# Editing an antibody Fv against ribonuclease VapC

The target is VapC, a bacterial ribonuclease of a well-known toxin–antitoxin family. The site spans helices and loops, with a hydrophobic patch set among charged residues.

Target sequence: MVLVDTTVWIDLFLGRETPSIYQLENLISNHEDLCTCGLVMTEVLQGISNDAEYRKTLSVLSELLYLPMEQSMFIDASRIYRDLRKKGITIRKTIDCMIASLCLEHGVQLLHSDRDFTFIADLFPLQVHEVQS

Starting Fv: VH: DVQLQESGPSLVKPSQTLSLTCSVTGDSFRSYQWSWIRKFPGNRLEYMGYVTRYGNTVYNPSLKSRISITRDTSKNQYYLDLNSVTTEDTATYYCANHTFEYWGQGTLVTVSA VL: DIVLTQSPATLSVTPGNSVSLSCRASQSINSRVHWYQQKSHESPRLLIKAADMRESGIPSRFSGSGSGTDFTLSINSVETEDFGMYFCQQFKQNPLTFGGGTKLEIK

Predicted starting complex, target first:
């Protein structure tokens, strides 16, 4: 089960060519189990001004397995942020800590292209879906 | 504050299933993964796997055909089942939380005829 | 699997002296290593997480360093309560793996 981070979805929809996009396309073509959460859906959809594109994207994301977020994940996200700061690392987006805590609590892999998740994985056993270069 | 305790039989015969319980008390902390680790004679530690609060599991591939880790959230208990044991499964078995800050005291399980 | 090699297997030291324990990974694990102490008849105790972050309640004489493949646990001015086994453990990938341990004993 793989959760796909916001930036990977956005890069796919913009037609960008990155190692993460290639891996996402492989997961889709192989019918691998993909999942999403409310935070990723919000971040992806809020950036779409064209109504037809918005509806198409919503339809794609709505076919994914949905992982709920509970209070414990938000509390744990704050702990992730604080522990990184004790190591001298400031996460740029608090939402990345929330996505990481969700992945840890559900036991799913994360496909991402954001260095924030690399820093989190240096402190916590976040399962990063590896991307071949 | 947080306490983990392993319980179960101390002697298991070859080919049987080893079944252990991890009981968690005093945890106001929001732990989300519960791990099983074993220590063989000769001080070798092996990570066996974990279960999440949602019942998802990750197992050591070397054990995948024999291991099952489950939970009962109403009892705050986490279970290890290891099938088809041999004398090489003789070890002290520990449970631990996701940060490895809290460990149980360990329980020695001997596999012998 | 990622293999962690600890050396030496046994280290004899007079209390008050300082020691360093080595953990070497078979591939780069960045800083994704924990250190544990285990005394006789006790469970493992987390000392250092993520290579260099001392756990709450651990004396300042314990410190960790290293990145990539080579990691060190240092104990400044060893005390009699410090004798026992020390393990490193990687959390870069499943299965999580432990080193073979270093026994710290009184000279």
């Amino acid at each position: 089960m793989v959760l796909v981070d916001t930036t990977v979805w956005i890069d796919l929809f913009l037609g960008r060519e990155t190692p993460s996009i290639y891996q996402l396309e492989n997961l889709i073509s192989n019918h691998e189990d993909l999942c999403t959460c409310g935070l990723v859906m919000t971040e992806v959809l809020q950036g779409i001004s064209n109504d037809a594109e918005y509806r198409k994207t919503l339809s794609v994301l709505s076919e994914l397995l949905y992982l709920p977020m509970e209070q414990s994940m938000f509390i744990d996200a704050s702990r992730i942020y604080r522990d990184l700061r004790k190591k001298g690392i400031t996460i740029r987006k608090t939402i990345d800590c929330m996505i990481a805590s969700l992945c840890l609590e559900h036991g799913v892999q994360l496909l991402h292209s954001d260095r924030d998740f690399t820093f989190i994985a240096d402190l916590f056993p976040l399962q990063v879906h590896e991307v071949q270069s | 504050d947080v306490q983990l305790q392993e319980s179960g039989p101390s002697l298991v015969k070859p080919s049987q299933t080893l079944s252990l319980t991890c009981s968690v008390t005093g945890d106001s902390f929001r732990s989300y993964q519960w791990s099983w680790i074993r220590k063989f004679p000769g001080n070798r530690l092996e990570y066996m796997g974990y279960v999440t609060r949602y019942g998802n599991t990750v197992y050591n591939p070397s054990l995948k055909s024999r291991i099952s880790i489950t939970r009962d959230t109403s009892k705050n208990q986490y279970y290890l089942d290891l099938n088809s044991v041999t004398t090489e499964d003789t070890a002290t078995y520990y449970c631990a939380n996701h940060t490895f800050e809290y460990w149980g005291q360990g329980t020695l399980v001997t596999v012998s005829a | 699997d990622i293999v962690l090699t600890q050396s030496p297997a046994t280290l004899s030291v007079t209390p008050g002296n300082s020691v360093s324990l080595s953990c070497r990974a078979s591939q780069s694990i960045n800083s994704r290593v924990h250190w544990y102490q285990q005394k006789s008849h006790e469970s493992p105790r987390l000392l250092i997480k993520a290579a260099d972050m001392r756990e709450s309640g651990i004396p300042s004489r314990f410190s960790g360093s290293g990145s990539g493949t080579d990691f060190t646990l240092s104990i400044n001015s060893v005390e009699t309560e410090d004798f026992g086994m020390y393990f490193c453990q990687q959390f870069k990938q499943n299965p999580l793996t432990f080193g073979g341990g270093t026994k710290l004993e009184i000279k």

Every structure and binding outcome here is computed, not measured. Numbering is sequential along each chain and follows no antibody scheme.

In the starting model, the heavy chain sits around target Leu104, Glu105 and His106. The light chain covers target Ala121 to Pro125 and reaches target Lys87. Each round edits the running best, which begins as this design and is replaced only when a variant is predicted to improve on it.

## Round 1

The edits are heavy-chain Y50F/T52D. Tyr50 hydrogen-bonds to target Gln127, and Thr52 rests against target Glu105.

For predicted binding, the pair is strongly detrimental and is dropped. No reliable pose emerges. Aspartate may be repelled by target Glu105, and phenylalanine lacks the hydrogen-bonding hydroxyl, but the two effects cannot be separated.

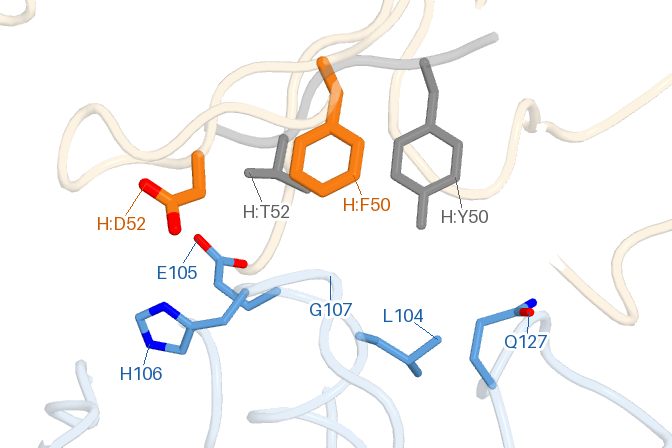
Heavy-chain Y50F/T52D, with old side chains in gray, new ones in orange, and target residues including Glu105 and Gln127 in blue. These views use one predicted model apiece and draw its polar contacts as dashes; the text follows the consensus of the predictions, so the two can differ.

## Round 2

Light-chain R32S replaces an arginine that lies against target Ala121 and Asp122, hydrogen-bonding to the former's backbone and forming a salt bridge with the latter.

With this edit, binding is expected to stay flat, so arginine remains. Serine keeps the backbone hydrogen bond but gives up the packing and the salt bridge, which suggests that these add little here.

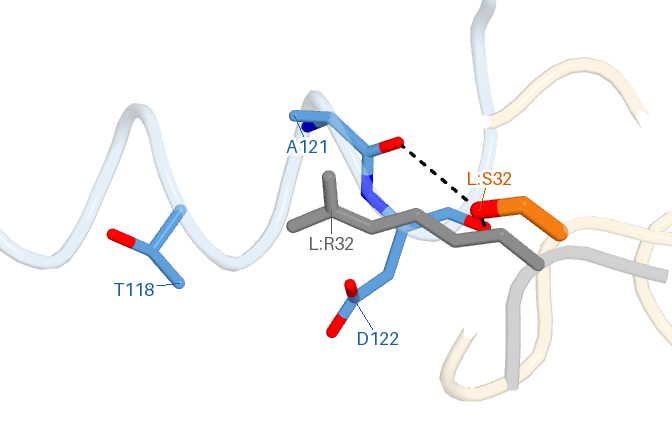
Light-chain R32S beside target Thr118, Ala121 and Asp122.

## Round 3

Heavy-chain F29W/V58T changes two peripheral residues. Phe29 grazes target Arg79, and Val58 just reaches target Gln127.

The variant's modelled binding parallels the running best, and neither edit is kept. Tryptophan settles against target Ile75 and Arg79, threonine stays marginal, and heavy-chain Asn56 loses its packing with target His106. The added contact at the rim brings no evident net benefit.

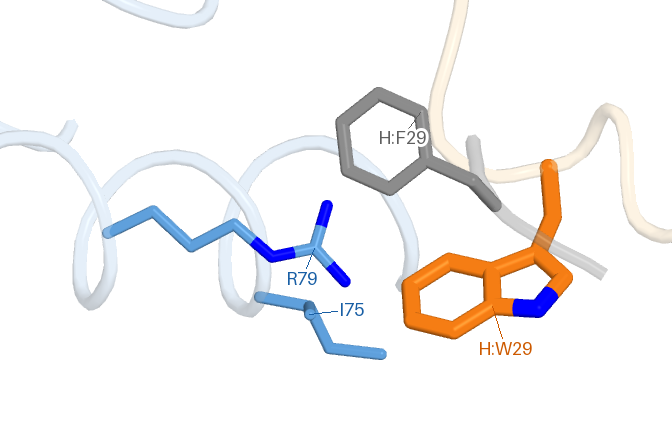
Heavy-chain F29W near target Ile75 and Arg79, with the old binder laid onto the new pose.

## Round 4

Heavy-chain T52G removes the side chain that leans on target Glu105.

Swap in glycine and the Fv ends up a weaker predicted binder, so threonine stays. The pose shifts, leaving glycine in faint contact with target His106. Heavy-chain Gln33 and Tyr50 pick up target Gly107, but Gln33 loses its hydrogen bond to target Leu104, and heavy-chain Tyr32 leaves target Asp76 and Leu104. Threonine probably helps seat the heavy chain.

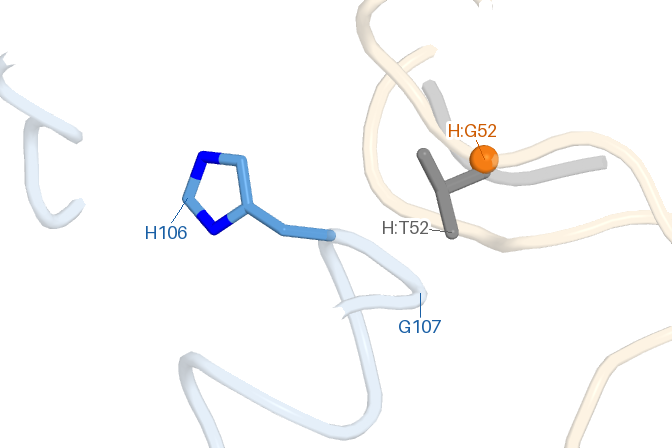
Heavy-chain T52G near target His106 and Gly107, with the old binder laid onto the new pose.

## Round 5

Heavy-chain R30S comes with light-chain F91Y. Arg30 has no lasting target contact, while Phe91 nestles against target Asp122, Leu123, Phe124 and Pro125.

The computed binding call is a loss, and the pair is discarded. The pose is too uncertain to read. A hydroxyl may be costly to bury in this largely nonpolar patch, though removing the arginine could also matter.

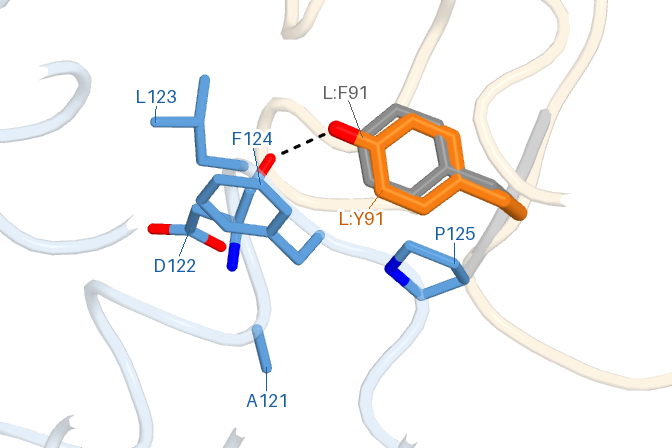
Light-chain F91Y beside target Ala121 through Pro125.

## Round 6

Heavy-chain Y54F takes the hydroxyl off a ring that contacts target Met73, Glu105 and His106.

Against the running best, the variant ties on predicted affinity and is not adopted. Phenylalanine keeps those contacts and adds target Glu70, which also forms a salt bridge with heavy-chain Arg53. The hydroxyl appears dispensable.

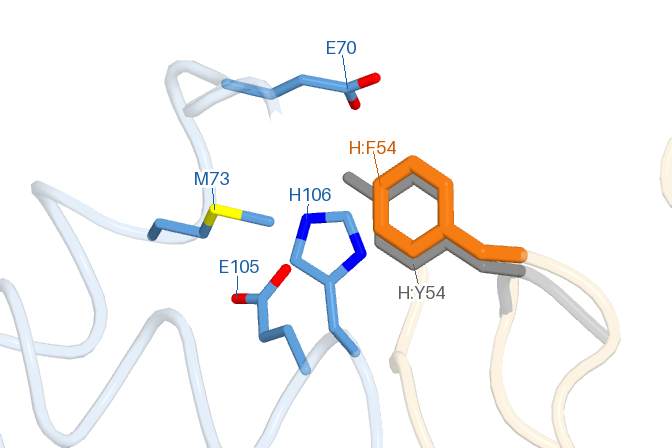
Heavy-chain Y54F among target Glu70, Met73, Glu105 and His106.

## Round 7

Heavy-chain R53M is paired with light-chain F91M. Arg53 hydrogen-bonds to target Ser72 and forms a salt bridge with target Glu105. Phe91 covers target Asp122 to Pro125.

For modelled binding, the combination is severely detrimental and is set aside. The Fv cannot be placed with confidence. Methionine supplies neither arginine's charge nor phenylalanine's flat ring, and either absence could be responsible.

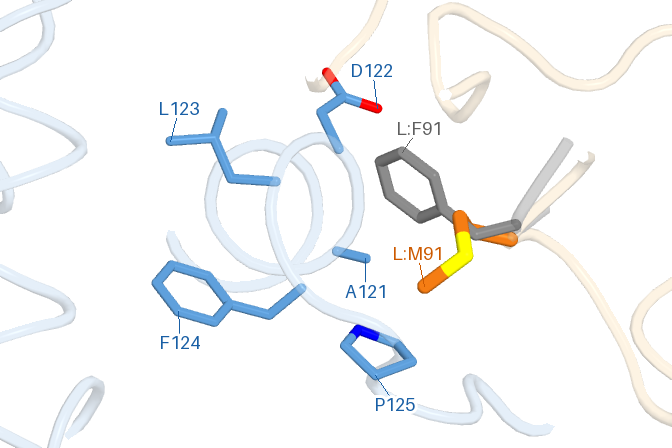
Light-chain F91M beside target Ala121 through Pro125.

## Round 8

Heavy-chain Y32G removes a ring lying against target Asp76, Leu104 and Glu105.

If this edit is applied, binding is predicted to stay level, and the running best is unchanged. The glycine backbone hydrogen-bonds to target Glu105, and light-chain Asn94 gains a hydrogen bond to target Gln127. Either the ring contributes little or these bonds make up for it.

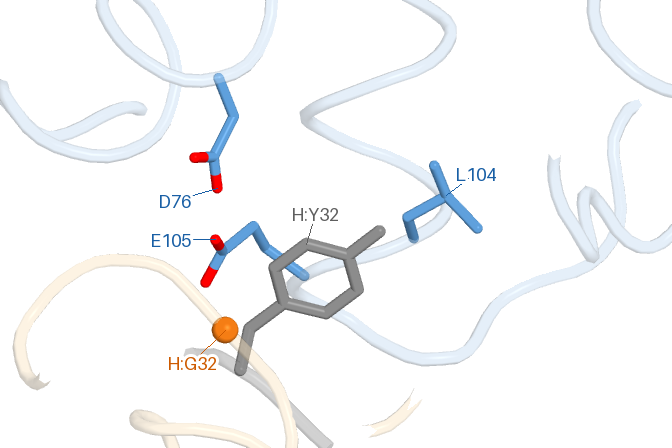
Heavy-chain Y32G near target Asp76, Leu104 and Glu105.

## Round 9

The edits are heavy-chain Y50L and light-chain D52R. Tyr50 hydrogen-bonds to target Gln127, and Asp52 forms a salt bridge with target Lys87.

In predicted binding, the variant underperforms the running best by a wide margin and is dropped. It yields no dependable pose. The charge reversal plausibly repels target Lys87, and leucine cannot make tyrosine's hydrogen bond, but neither edit is tested alone.

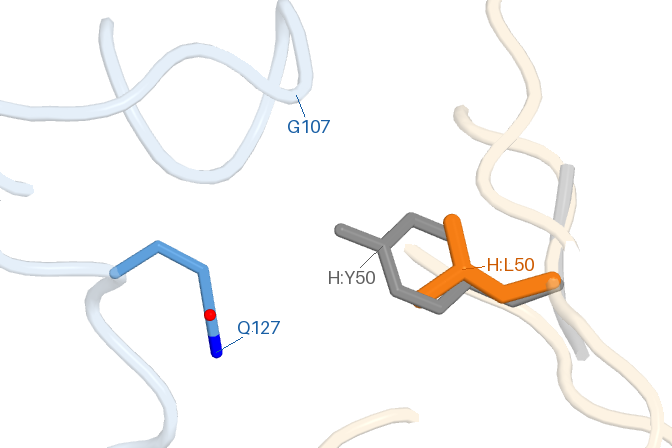
Heavy-chain Y50L near target Gly107 and Gln127.

## Round 10

Light-chain N30R replaces an asparagine that only brushes target Asp122.

Swap in arginine and the Fv is modelled as a stronger binder, becoming the running best. The new side chain lies against target Asp122 and forms a salt bridge with it, while light-chain Arg32 gains a hydrogen bond to the backbone of target Thr118. Greater reach and a positive charge likely suit this acidic spot.

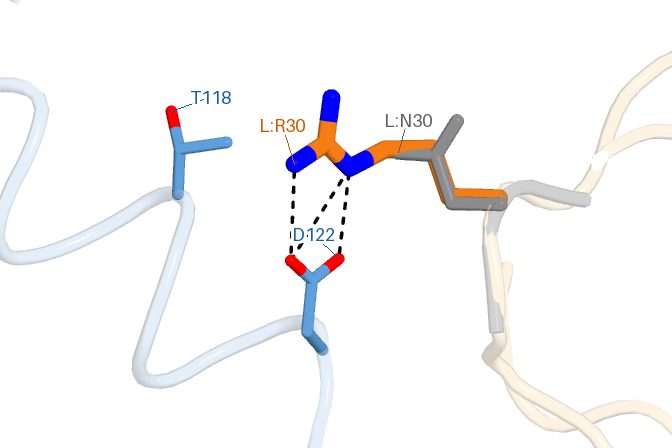
Light-chain N30R beside target Thr118 and Asp122.

## Round 11

Light-chain L96F enlarges a leucine that makes no consistent contact with the target.

The predicted binding call is a gain, and the edit joins light-chain N30R in the running best. Phenylalanine reaches target Pro125, which light-chain Phe91 also touches. Aromatic rings pack well against proline, so the edit probably extends the existing hydrophobic contact.

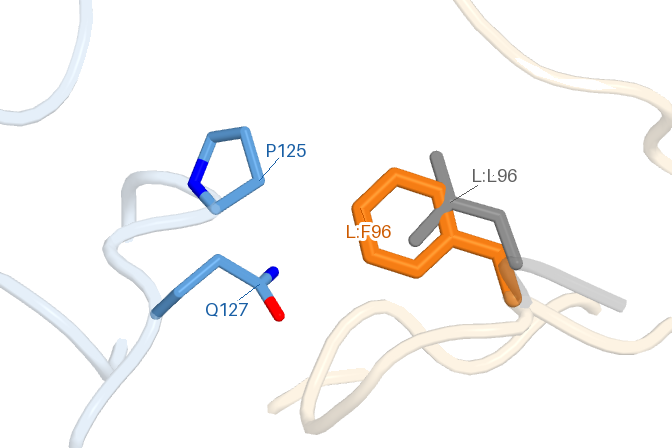
Light-chain L96F near target Pro125 and Gln127.

## Round 12

Heavy-chain R53A comes with light-chain R30S. Arg53 hydrogen-bonds to target Ser72 and pairs with target Glu105. Arg30 touches target Thr118 and pairs with target Asp122.

Against the running best, the variant loses on computed affinity, so both arginines stay. Alanine hardly reaches target Glu105, serine makes only a hydrogen bond to target Asp122, and light-chain Arg32 loses its bond to target Thr118. The missing salt bridges are a likely cause, with each edit's share unknown.

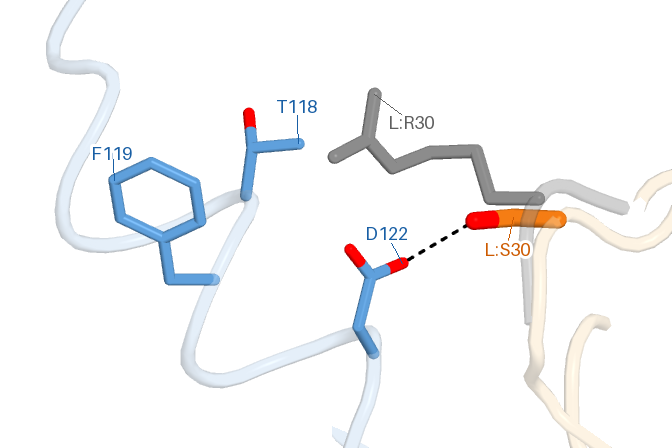
Light-chain R30S near target Thr118, Phe119 and Asp122.

## Round 13

Light-chain N94L changes an asparagine with no persistent target contact in the running best.

For predicted binding, the edit is neutral and is left out. Leucine rests on target Gln127 and hydrogen-bonds to it through its own backbone, while light-chain Lys92 gains a salt bridge with target Glu130. These added contacts do not explain the flat result.

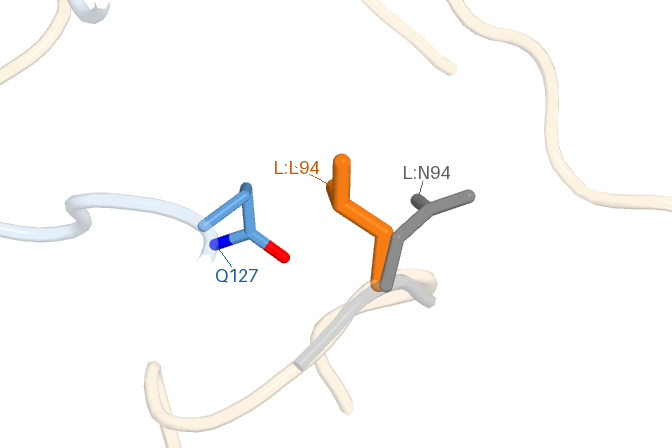
Light-chain N94L beside target Gln127.

## Round 14

Heavy-chain Y54I replaces the ring that now contacts target Glu70, Met73, Glu105 and His106.

With isoleucine in place, binding is expected to hold steady, so the running best stands. Packing narrows to target Glu105 and His106, and the backbones of heavy-chain Arg53 and Ile54 hydrogen-bond to that glutamate. The position does not seem to need an aromatic ring.

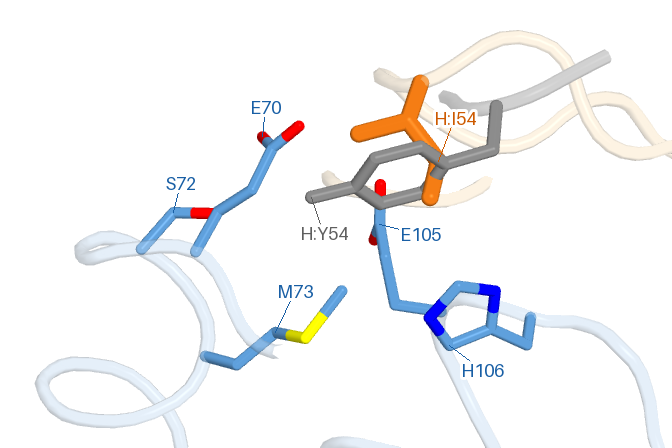
Heavy-chain Y54I among target Glu70, Met73, Glu105 and His106.

## Round 15

Light-chain F91V shrinks the side chain spanning target Asp122, Leu123, Phe124 and Pro125.

The variant's modelled binding falls far short of the running best, and phenylalanine stays. There is no trustworthy pose to inspect, but this single edit ties the loss to one position. Valine is probably too short to cover the hydrophobic patch.

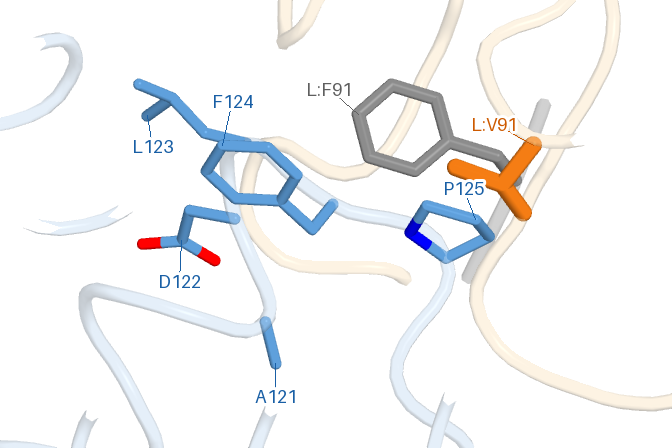
Light-chain F91V beside target Ala121 through Pro125.

## Round 16

The edits are heavy-chain Y32P/Y54I. Tyr32 contacts target Asp76, Leu104 and Glu105, and Tyr54 contacts target Glu70, Met73, Glu105 and His106.

Swap in both and the Fv ends up a stronger predicted binder, so the pair is carried forward. Proline sits against target Glu105, and isoleucine against target Glu105 and His106. Heavy-chain Arg53 adds packing with target Ser72 and Glu105, and heavy-chain Thr99 meets target Phe124, although light-chain Ala50 loses its backbone hydrogen bond to target Lys87.

Y54I alone is neutral on the same background in round 14, which points to proline, either by itself or together with isoleucine. Since glycine in proline's place is neutral in round 8, loop stiffening is a likelier reason than simply removing the ring.

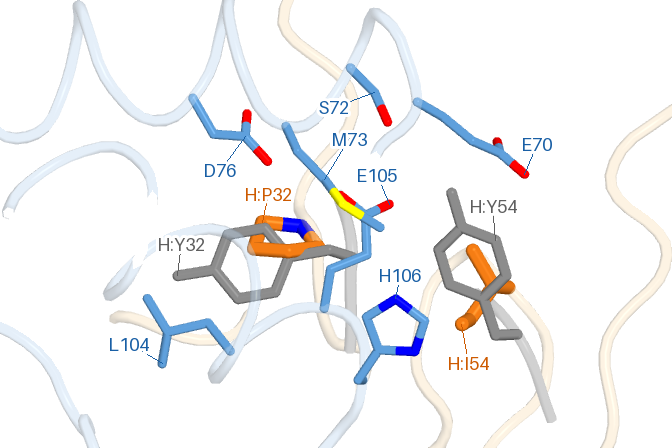
Heavy-chain Y32P/Y54I with target residues including Met73, Asp76, Leu104, Glu105 and His106.

## Round 17

Heavy-chain I54V is paired with light-chain F91I. Ile54 touches target Glu105 and His106, and Phe91 spans target Asp122 to Pro125.

The computed binding call is a loss, and neither edit is kept. Valine preserves its predecessor's contacts, whereas light-chain Ile91 holds only target Phe124 and Pro125. Target Gln127 trades a hydrogen bond with light-chain Asn94 for one with heavy-chain Tyr50. Reduced coverage of the patch is the likelier cause and fits round 15, though the edits are not separated.

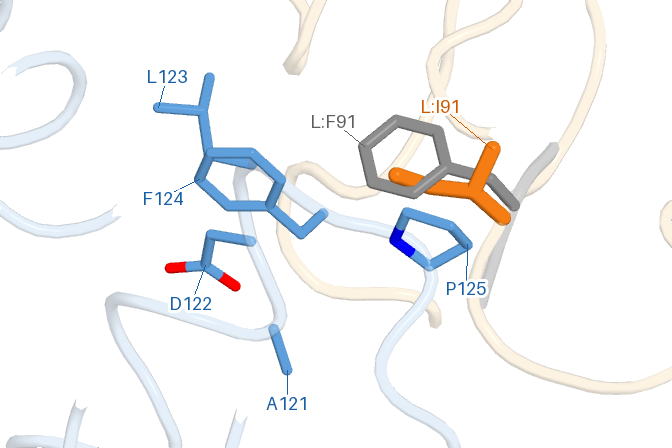
Light-chain F91I beside target Ala121 through Pro125.

## The resulting design

The overall best is the round 16 design, carrying heavy-chain Y32P/Y54I and light-chain N30R/L96F. Its predicted binding is far better than that of the starting Fv, and its interface is modelled with confidence.

Final Fv: VH: DVQLQESGPSLVKPSQTLSLTCSVTGDSFRSPQWSWIRKFPGNRLEYMGYVTRIGNTVYNPSLKSRISITRDTSKNQYYLDLNSVTTEDTATYYCANHTFEYWGQGTLVTVSA VL: DIVLTQSPATLSVTPGNSVSLSCRASQSIRSRVHWYQQKSHESPRLLIKAADMRESGIPSRFSGSGSGTDFTLSINSVETEDFGMYFCQQFKQNPFTFGGGTKLEIK

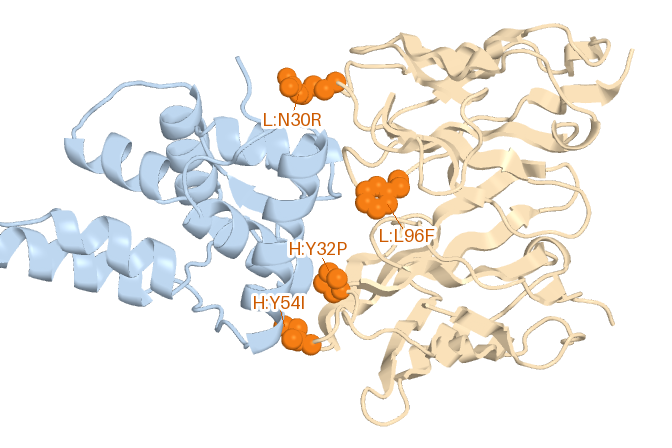
The whole final complex, with the target in pale blue, the binder in pale orange, and side chains that differ from the start as orange spheres.

## What VapC wants from a binder

The predictions favor aromatic cover over target Leu123, Phe124 and Pro125. Light-chain Phe91 appears to be the anchor, and light-chain Phe96 extends it. Every variant that replaces Phe91 fares worse, though only valine is tested alone.

Around that patch, they favor complementary charges: light-chain Arg30 at target Asp122, heavy-chain Arg53 at target Glu105, and light-chain Asp52 at target Lys87. Only the first is supported by a single edit. Near target Glu105 and His106, the preferred heavy chain has compact side chains, with proline at 32, threonine at 52 and isoleucine at 54, although position 54 also tolerates an aromatic ring.

The predictions argue against shrinking light-chain Phe91 or stripping heavy-chain Thr52 to glycine. Less directly, they argue against placing like charges together or replacing heavy-chain Tyr50, changes tried only in pairs. Extra rim contacts, as at heavy-chain 29 or light-chain 94, bring no clear predicted gain.